# Design review: an antibody Fv against TDRD12

The target is the putative ATP-dependent RNA helicase TDRD12 from Bombyx mori.

Target sequence: LSKPKICWSQNKNTVKLKILIAGIEDYKLKIEDRAVAFSANHCDVEYGFKLELYGVVDVNKSRHSNKGQYVLVTMTKLMCRNWLALT

Starting Fv, numbered sequentially along each chain: VH: QVQLVQSGAEVKKPGASVKVSCKAFGYTFTGYYMHWVRQAPGQGLEWVGWIDPNSGYTKYAQKFQGRVTMTRDTSISTAYMELSRLRSDDTAVYYCARWDEDWDFGAFDIWGQGTMVTVSS VL: DIQMTQSPSSVSASVGDRVTIACRASQDISSYLNWYQQRPGKAPQLLIYAASSLQSGVPSRFSGSGSGTDFTLTINSLQPEDFATYYCQQYDSFPYTFGGGTKLEIK

In silico complex, binder last:
């Protein structure tokens, strides 16, 4: 499995994760309380990863979408404070 | 000073192909995705596809898959869109547009002047 | 694909009027919504990005609001140059899609 490049940012309320695969047509993404998992088959390459998150997120207030140049994951923090790292 | 300048109007017959050019001025051409958007007379805007000028990677709207090819020449900062097997409902103004994005917020901030392509028998 | 519905399809108004134009997305697009102005015979121009942020050089009489599925473009104190067609565009989910347009005509 290939690991796509990722980058992330945050504020007190949210963590945003970019999965840097352009033009993806299909993917699977699962957000859990303390984890996010991604998989996709794109241009005959199988991609996947699972991250154990630094903090806890509210799954019901989290979302993801294919923004064209990347997949964006927006996770709502359960506790409104800055994380020291993504994981 | 930042601008996109497109090639001139084209008149084509059904079954032919057309290639429209879009030359970038005043910015780093390879730093932004270039998109193509068309507008039939009296109609709204329709997304055709994009090209990453840095890598040459392309993605097309499903309805154009197999008929459109987007390319670029980075040495002259120019993007191209070629549409083949033309039919009368391809008559439209074709625009190139730069996608400018700051982390997760983006927009088509610079548009070419448009190229009218008329397909008539 | 996300469908973007604009209303009204056309509106007649006078110079000095306040006009609102609505745009509705078929699913939650957060704030990933842009507004463009197209004057007759011209290319579209960016007015508003991120639902409510005014593009540089755009007059302050333009404003955008909304989040989720319902968005509004407001033009305060219409000027002659504002008679144009306005398009919303979402970029939350590929493929990017535009609304059908709202033509603003002089009364």
């Amino acid at each position: 499995l290939s690991k796509p490049k990722i980058c992330w940012s945050q504020n007190k309320n949210t963590v945003k994760l970019k999965i840097l695969i352009a033009g993806i047509e299909d993917y699977k993404l699962k957000i859990e309380d303390r984890a996010v998992a991604f998989s996709a088959n794109h241009c005959d390459v199988e991609y996947g990863f699972k991250l154990e998150l630094y903090g806890v997120v509210d799954v019901n207030k989290s979302r993801h979408s294919n923004k064209g140049q990347y997949v964006l994951v927006t996770m709502t923090k359960l506790m409104c404070r800055n994380w020291l790292a993504l994981t | 000073q930042v601008q996109l300048v497109q090639s001139g109007a084209e008149v084509k017959k059904p079954g032919a192909s057309v290639k429209v050019s879009c030359k970038a001025f005043g910015y780093t051409f390879t730093g932004y995705y270039m998109h193509w958007v068309r507008q039939a007379p009296g109609q709204g805007l329709e997304w055709v596809g994009w090209i990453d000028p840095n890598s040459g990677y392309t993605k097309y709207a499903q309805k154009f898959q197999g008929r459109v090819t987007m390319t670029r020449d980075t040495s002259i900062s120019t993007a191209y869109m070629e549409l083949s097997r033309l039919r009368s409902d391809d008559t439209a103004v074709y625009y190139c547009a730069r996608w400018d994005e700051d982390w997760d917020f983006g927009a088509f901030d610079i548009w070419g002047q448009g190229t009218m392509v008329t397909v008539s028998s | 694909d996300i469908q973007m519905t604009q209303s009204p399809s056309s509106v007649s108004a006078s110079v000095g009027d306040r006009v609102t134009i609505a745009c509705r997305a078929s699913q939650d697009i957060s704030s990933y919504l842009n507004w463009y102005q197209q004057r007759p015979g011209k290319a579209p121009q960016l007015l508003i990005y991120a639902a409510s942020s005014l593009q540089s050089g755009v007059p302050s009489r333009f404003s955008g609001s909304g989040s989720g599925t319902d968005f509004t473009l407001t033009i305060n104190s219409l000027q002659p140059e504002d008679f144009a067609t306005y398009y919303c565009q979402q970029y939350d989910s590929f493929p990017y899609t535009f609304g059908g347009g709202t033509k603003l005509e002089i009364k």

All structures and outcomes here are computed predictions, with no binding measured.

## Mutant 1

The swaps are D to N at heavy-chain position 52, in CDR-H2, and G to A at heavy-chain position 106, in CDR-H3. Neither original residue has a steady target contact. It would seem that the pair leaves predicted affinity about where it was, so the starting design remains the current lead.

The new residues also stay off the target. Heavy-chain W103 gains packing against target L17 and L72, and heavy-chain Y57 against target G23. However, the W103 backbone loses its hydrogen bonds to target K18 and Y70, and heavy-chain D104 loses its salt bridge to target K16. These changes may cancel out.

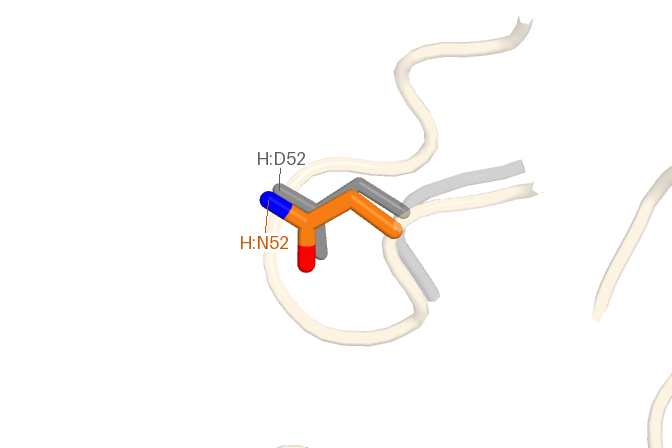
D to N at heavy-chain position 52, with the old side chain gray and the new one orange; target residues, blue in close-ups, are too distant to appear. Throughout, dashed lines are the polar contacts of just the one model drawn; the text follows the consensus of the predictions, so the two can differ.

## Mutant 2

D to N at heavy-chain position 52 now accompanies Y to W at heavy-chain position 57, where the tyrosine rests against target A22. In the modelled complex, this variant is roughly affinity-neutral and is set aside.

Neither new residue holds a target contact, which suggests that the tyrosine's contact with A22 contributes little.

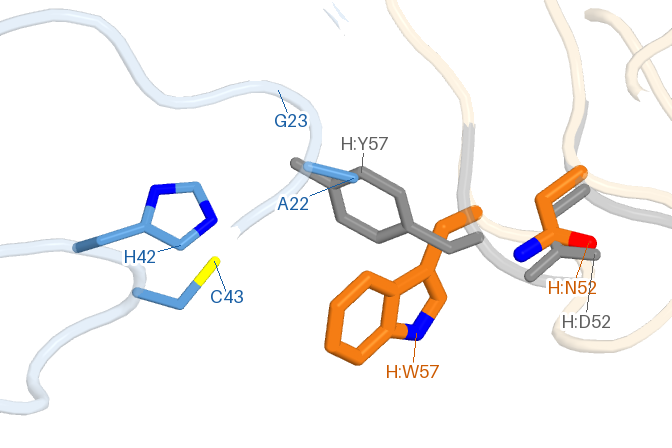
Y to W at heavy-chain position 57 and D to N at 52, with target A22, G23, H42 and C43.

## Mutant 3

D to N at heavy-chain position 52 is paired with S to N at light-chain position 30, a CDR-L1 site that grazes target R63. This variant is predicted to be a slightly stronger binder, and it becomes the current lead.

Heavy-chain N52 has no steady partner, and light-chain N30 still only grazes R63. The contacts do not explain the gain.

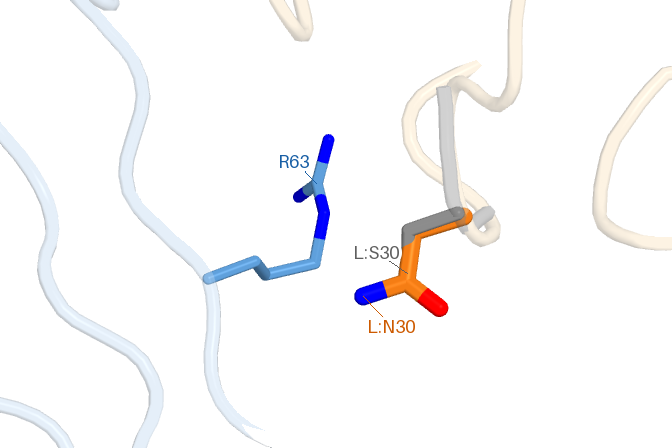
S to N at light-chain position 30, with target R63.

## Mutant 4

The swaps are S to T at heavy-chain position 55, which has no regular target contact, and N to S at light-chain position 30, beside target R63. Together they appear inconsequential for predicted binding and are not kept.

Contacts are unchanged, hinting that the light-chain asparagine is not essential.

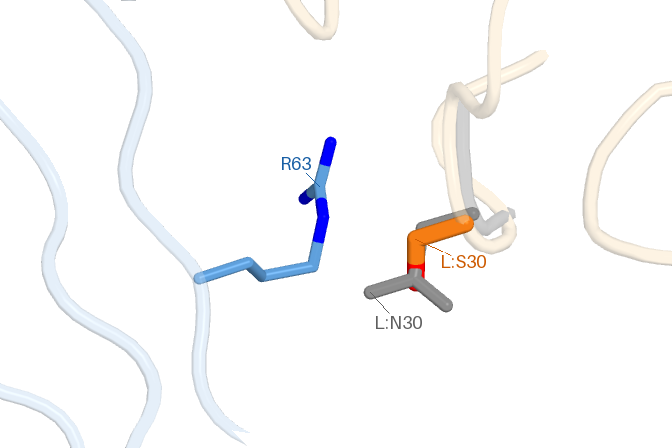
N to S at light-chain position 30, with target R63.

## Mutant 5

This mutant combines E to D at heavy-chain position 101, G to N at heavy-chain position 106 and N to S at light-chain position 30. The glutamate packs against and hydrogen-bonds to target Y70, the glycine has no steady partner, and the asparagine brushes target R63. Computed affinity would seem to stay about level, and the current lead stands.

Heavy-chain D101 keeps both Y70 interactions and adds a salt bridge to target K18, while heavy-chain N106 just reaches Y70. Light-chain D92 and Y96 gain contacts with target K67. Possibly offsetting this, heavy-chain W103 loses its backbone hydrogen bonds and heavy-chain Y57 leaves target A22.

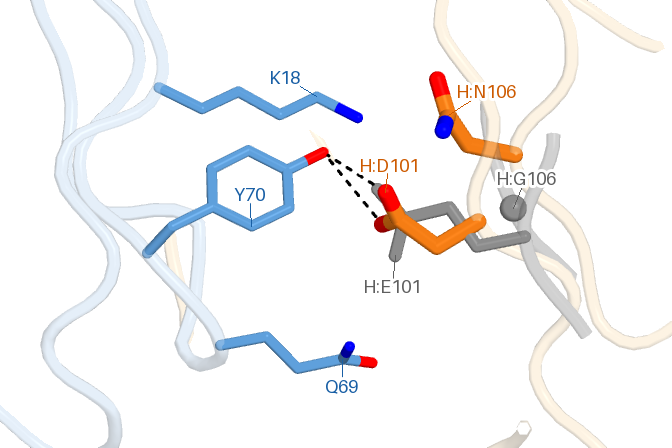
E to D at heavy-chain position 101 and G to N at 106, with target K18, Q69 and Y70.

## Mutant 6

G to E at heavy-chain position 31, a CDR-H1 site without steady contact, joins N to S at light-chain position 30, near target R63. For the complex, the change is predicted to be about affinity-neutral, and it is not carried forward.

The glutamate finds no partner. Elsewhere, light-chain D28 gains a salt bridge to R63, and the heavy-chain D104 backbone hydrogen-bonds to target K67. Such polar contacts may only just repay the cost of displacing water.

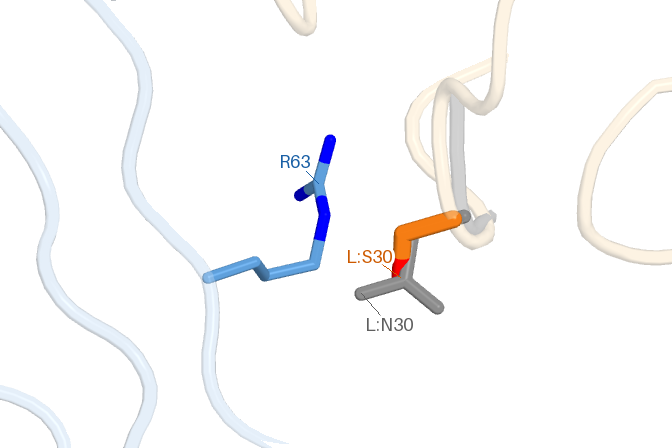
N to S at light-chain position 30, shown beside target R63.

## Mutant 7

Both swaps lie in CDR-L1: N to S at light-chain position 30, which skims target R63, and S to D at light-chain position 31, which has no steady contact. The variant is a slightly stronger binder in the prediction. It becomes the current lead, differing from the start by heavy-chain N52 and light-chain D31.

D31 does not engage the target directly. The heavy-chain D104 backbone bond to target K67 appears again, but it brings no evident benefit in mutant 6. Longer-range attraction to target R63 and K67 is possible, though the contacts leave the cause open.

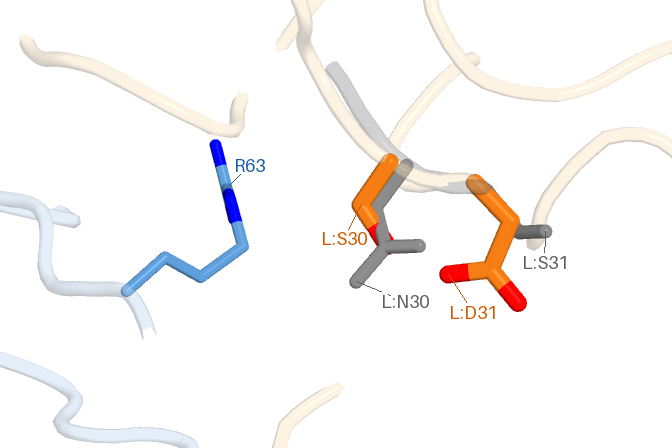
N to S at light-chain position 30 and S to D at 31, with target R63.

## Mutant 8

D to S at light-chain position 31, off the target, comes with S to D at light-chain position 93, where the CDR-L3 serine lightly touches target S65 and N66. The pair appears to matter little for modelled binding and is not adopted.

Light-chain D93 hydrogen-bonds to the N66 backbone. Meanwhile heavy-chain W50 loses its packing against target G68 and Q69, and heavy-chain D104 loses its bond to target K67, perhaps an even trade.

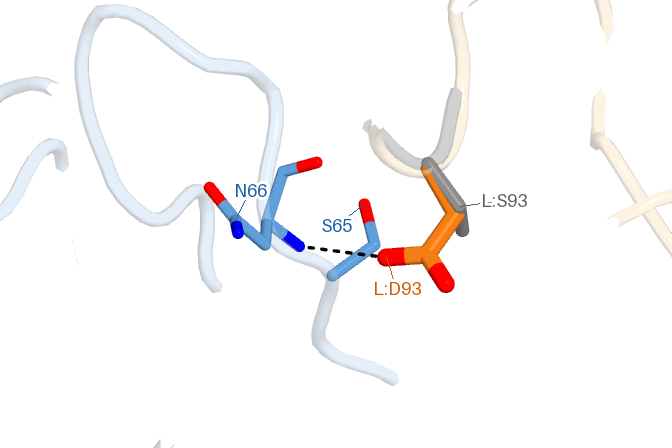
S to D at light-chain position 93, with target S65 and N66.

## Mutant 9

The swaps are D to S at light-chain position 31 and A to E at light-chain position 50, in CDR-L2. Neither old residue steadily contacts the target. It would seem that they leave predicted affinity lower, and the current lead stays.

Neither new residue gains a partner, and heavy-chain D104 loses its bond to target K67. Mutant 8 tolerates both that loss and the same reversion, so suspicion falls on light-chain E50. A larger, charged side chain may fit poorly there, though the contacts do not show why.

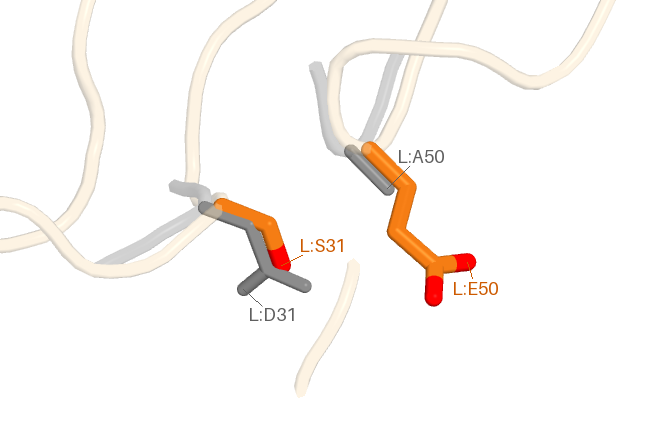
D to S at light-chain position 31 and A to E at 50, with no target residue near enough to draw.

## Mutant 10

D to S at the non-contacting light-chain position 31 is combined with S to T at light-chain position 93, at the edge of target S65 and N66. In the computed complex this is essentially an affinity-neutral change, and it is dropped.

Threonine touches those residues as faintly as serine does. Heavy-chain W50 parts from target Q69 and heavy-chain D104 from target K67, so both contacts look dispensable.

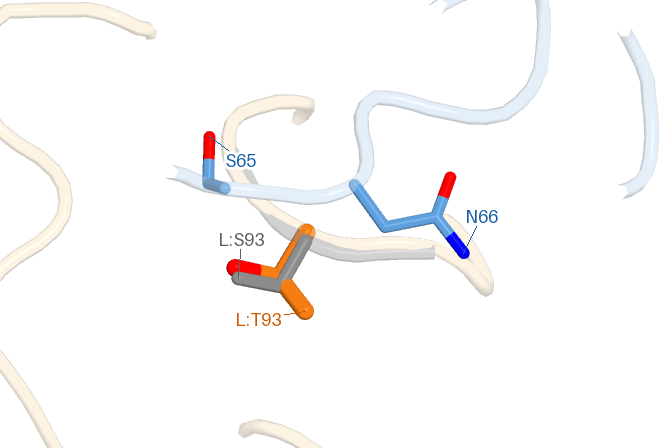
S to T at light-chain position 93, with target S65 and N66.

## Mutant 11

N to S at heavy-chain position 52 and D to S at light-chain position 31 replace residues with no steady target partner. The variant is expected to be a slightly weaker binder than the current lead, which is retained.

Neither serine engages the target, and heavy-chain W50 loses contact with target G68 and Q69. Position 52 may help orient W50, but mutant 8 loses the same packing without penalty, so the explanation is uncertain.

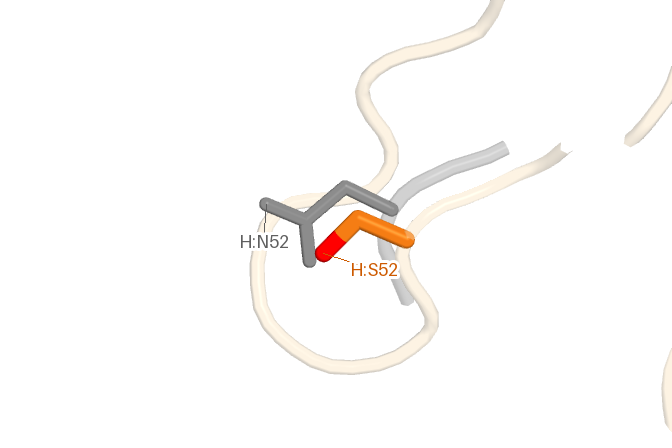
N to S at heavy-chain position 52, with no target residue near enough to draw.

## Mutant 12

The swaps are Y to H at heavy-chain position 32, Y to W at heavy-chain position 33 and S to W at light-chain position 93. Beforehand, the first has no steady contact, the second lies against target Q69, and the third grazes target S65 and N66. The combination appears beneficial to predicted binding, and all three swaps enter the current lead.

Heavy-chain W33 covers target A22 as well as Q69, and light-chain W93 settles against target Y27, S65 and N66. Heavy-chain H32 has no partner. Light-chain D92 gains a salt bridge to target K67, heavy-chain D104 trades its K67 bond for packing against target L72, and heavy-chain K59 loses packing against target E25. The broad indole rings probably bury surface that smaller residues miss, consistent with the level results for aspartate and threonine at position 93. Still, no swap can be credited alone.

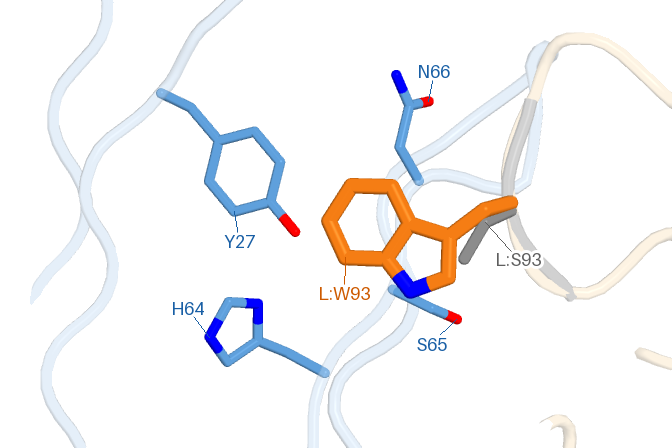
S to W at light-chain position 93, with target Y27, H64, S65 and N66.

## Mutant 13

The single swap is W to E at heavy-chain position 33, where the indole spans target A22 and Q69. It would seem to leave predicted affinity far lower, so the tryptophan stays.

Glutamate still packs against Q69 and adds a hydrogen bond to it, but no longer reaches A22. On the heavy chain, W50 shifts from target G68 to A22, N52 bonds to Q69, and K59 regains packing against target E25. Heavy-chain W103 loses target C7, and light-chain D28 loses its bond to target R63. The new contacts apparently cannot replace an aromatic face, and partly burying a charge may add to the cost.

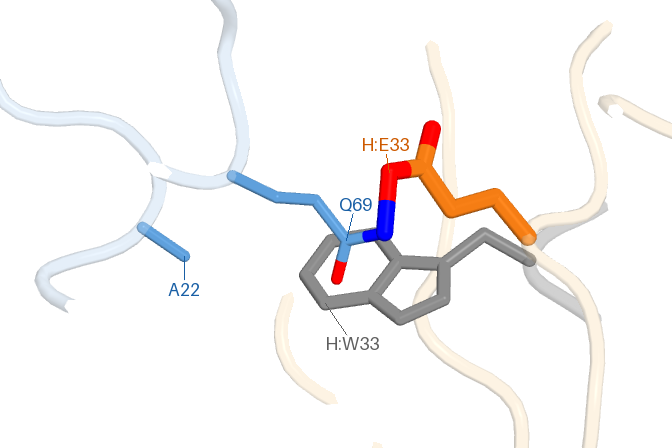
W to E at heavy-chain position 33, with target A22 and Q69.

## Mutant 14

The swaps are W to Y at heavy-chain position 103 and D to I at heavy-chain position 104. The tryptophan lies across target strand residues C7, W8, S9, K16 and K18, with its backbone bonded to target K18 and Y70. The aspartate forms a salt bridge with target K16 and touches target L72. The pair appears highly detrimental to predicted binding and is not kept.

The prediction cannot place the new residues reliably, so their contacts are unknown. Shrinking the ring while removing the charge plausibly undoes a CDR-H3 anchor, but the two effects cannot be separated.

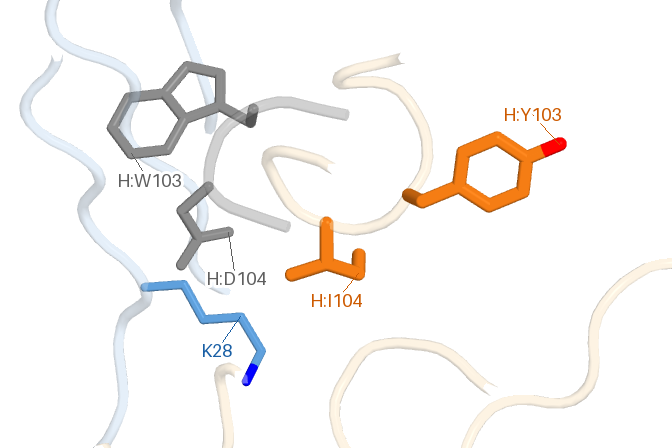
W to Y at heavy-chain position 103 and D to I at 104, with the old binder laid onto the new pose and target K28 drawn.

## The resulting design

The best design is mutant 12, which has a confidently modelled interface and is predicted to bind far better than the start. It carries heavy-chain H32, W33 and N52 and light-chain D31 and W93.

Final sequence: VH: QVQLVQSGAEVKKPGASVKVSCKAFGYTFTGHWMHWVRQAPGQGLEWVGWINPNSGYTKYAQKFQGRVTMTRDTSISTAYMELSRLRSDDTAVYYCARWDEDWDFGAFDIWGQGTMVTVSS VL: DIQMTQSPSSVSASVGDRVTIACRASQDISDYLNWYQQRPGKAPQLLIYAASSLQSGVPSRFSGSGSGTDFTLTINSLQPEDFATYYCQQYDWFPYTFGGGTKLEIK

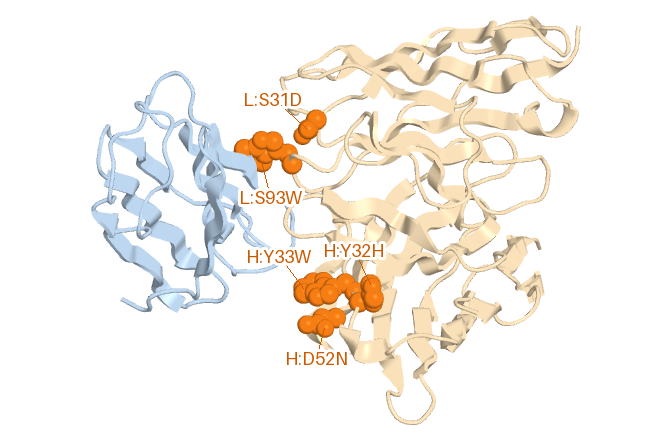
The whole final complex, with the target pale blue, the binder pale orange and side chains that differ from the start as orange spheres.

## What this target wants

The predictions favor large aromatic side chains at heavy-chain 103, across the target's strands, at heavy-chain 33, against target A22 and Q69, and at light-chain 93, against target Y27, S65 and N66. The favored design has tryptophan at each.

Around them, it matches charge and hydrogen bonding. Heavy-chain D104 meets target K16, light-chain D92 meets target R63 and K67, and heavy-chain K59 meets target E25. Either acidic residue at heavy-chain 101 can bond to target Y70. Light-chain Y32, Y91, F94 and Y96 hold the target's N66 to G68 stretch, although these, like D92 and K59, are untested by swaps.

The predictions argue against glutamate at heavy-chain 33, against replacing heavy-chain W103 and D104 together with tyrosine and isoleucine, and more tentatively against glutamate at light-chain 50. Small peripheral swaps and extra hydrogen bonds generally change modelled affinity little, so broad aromatic packing is the feature to preserve first.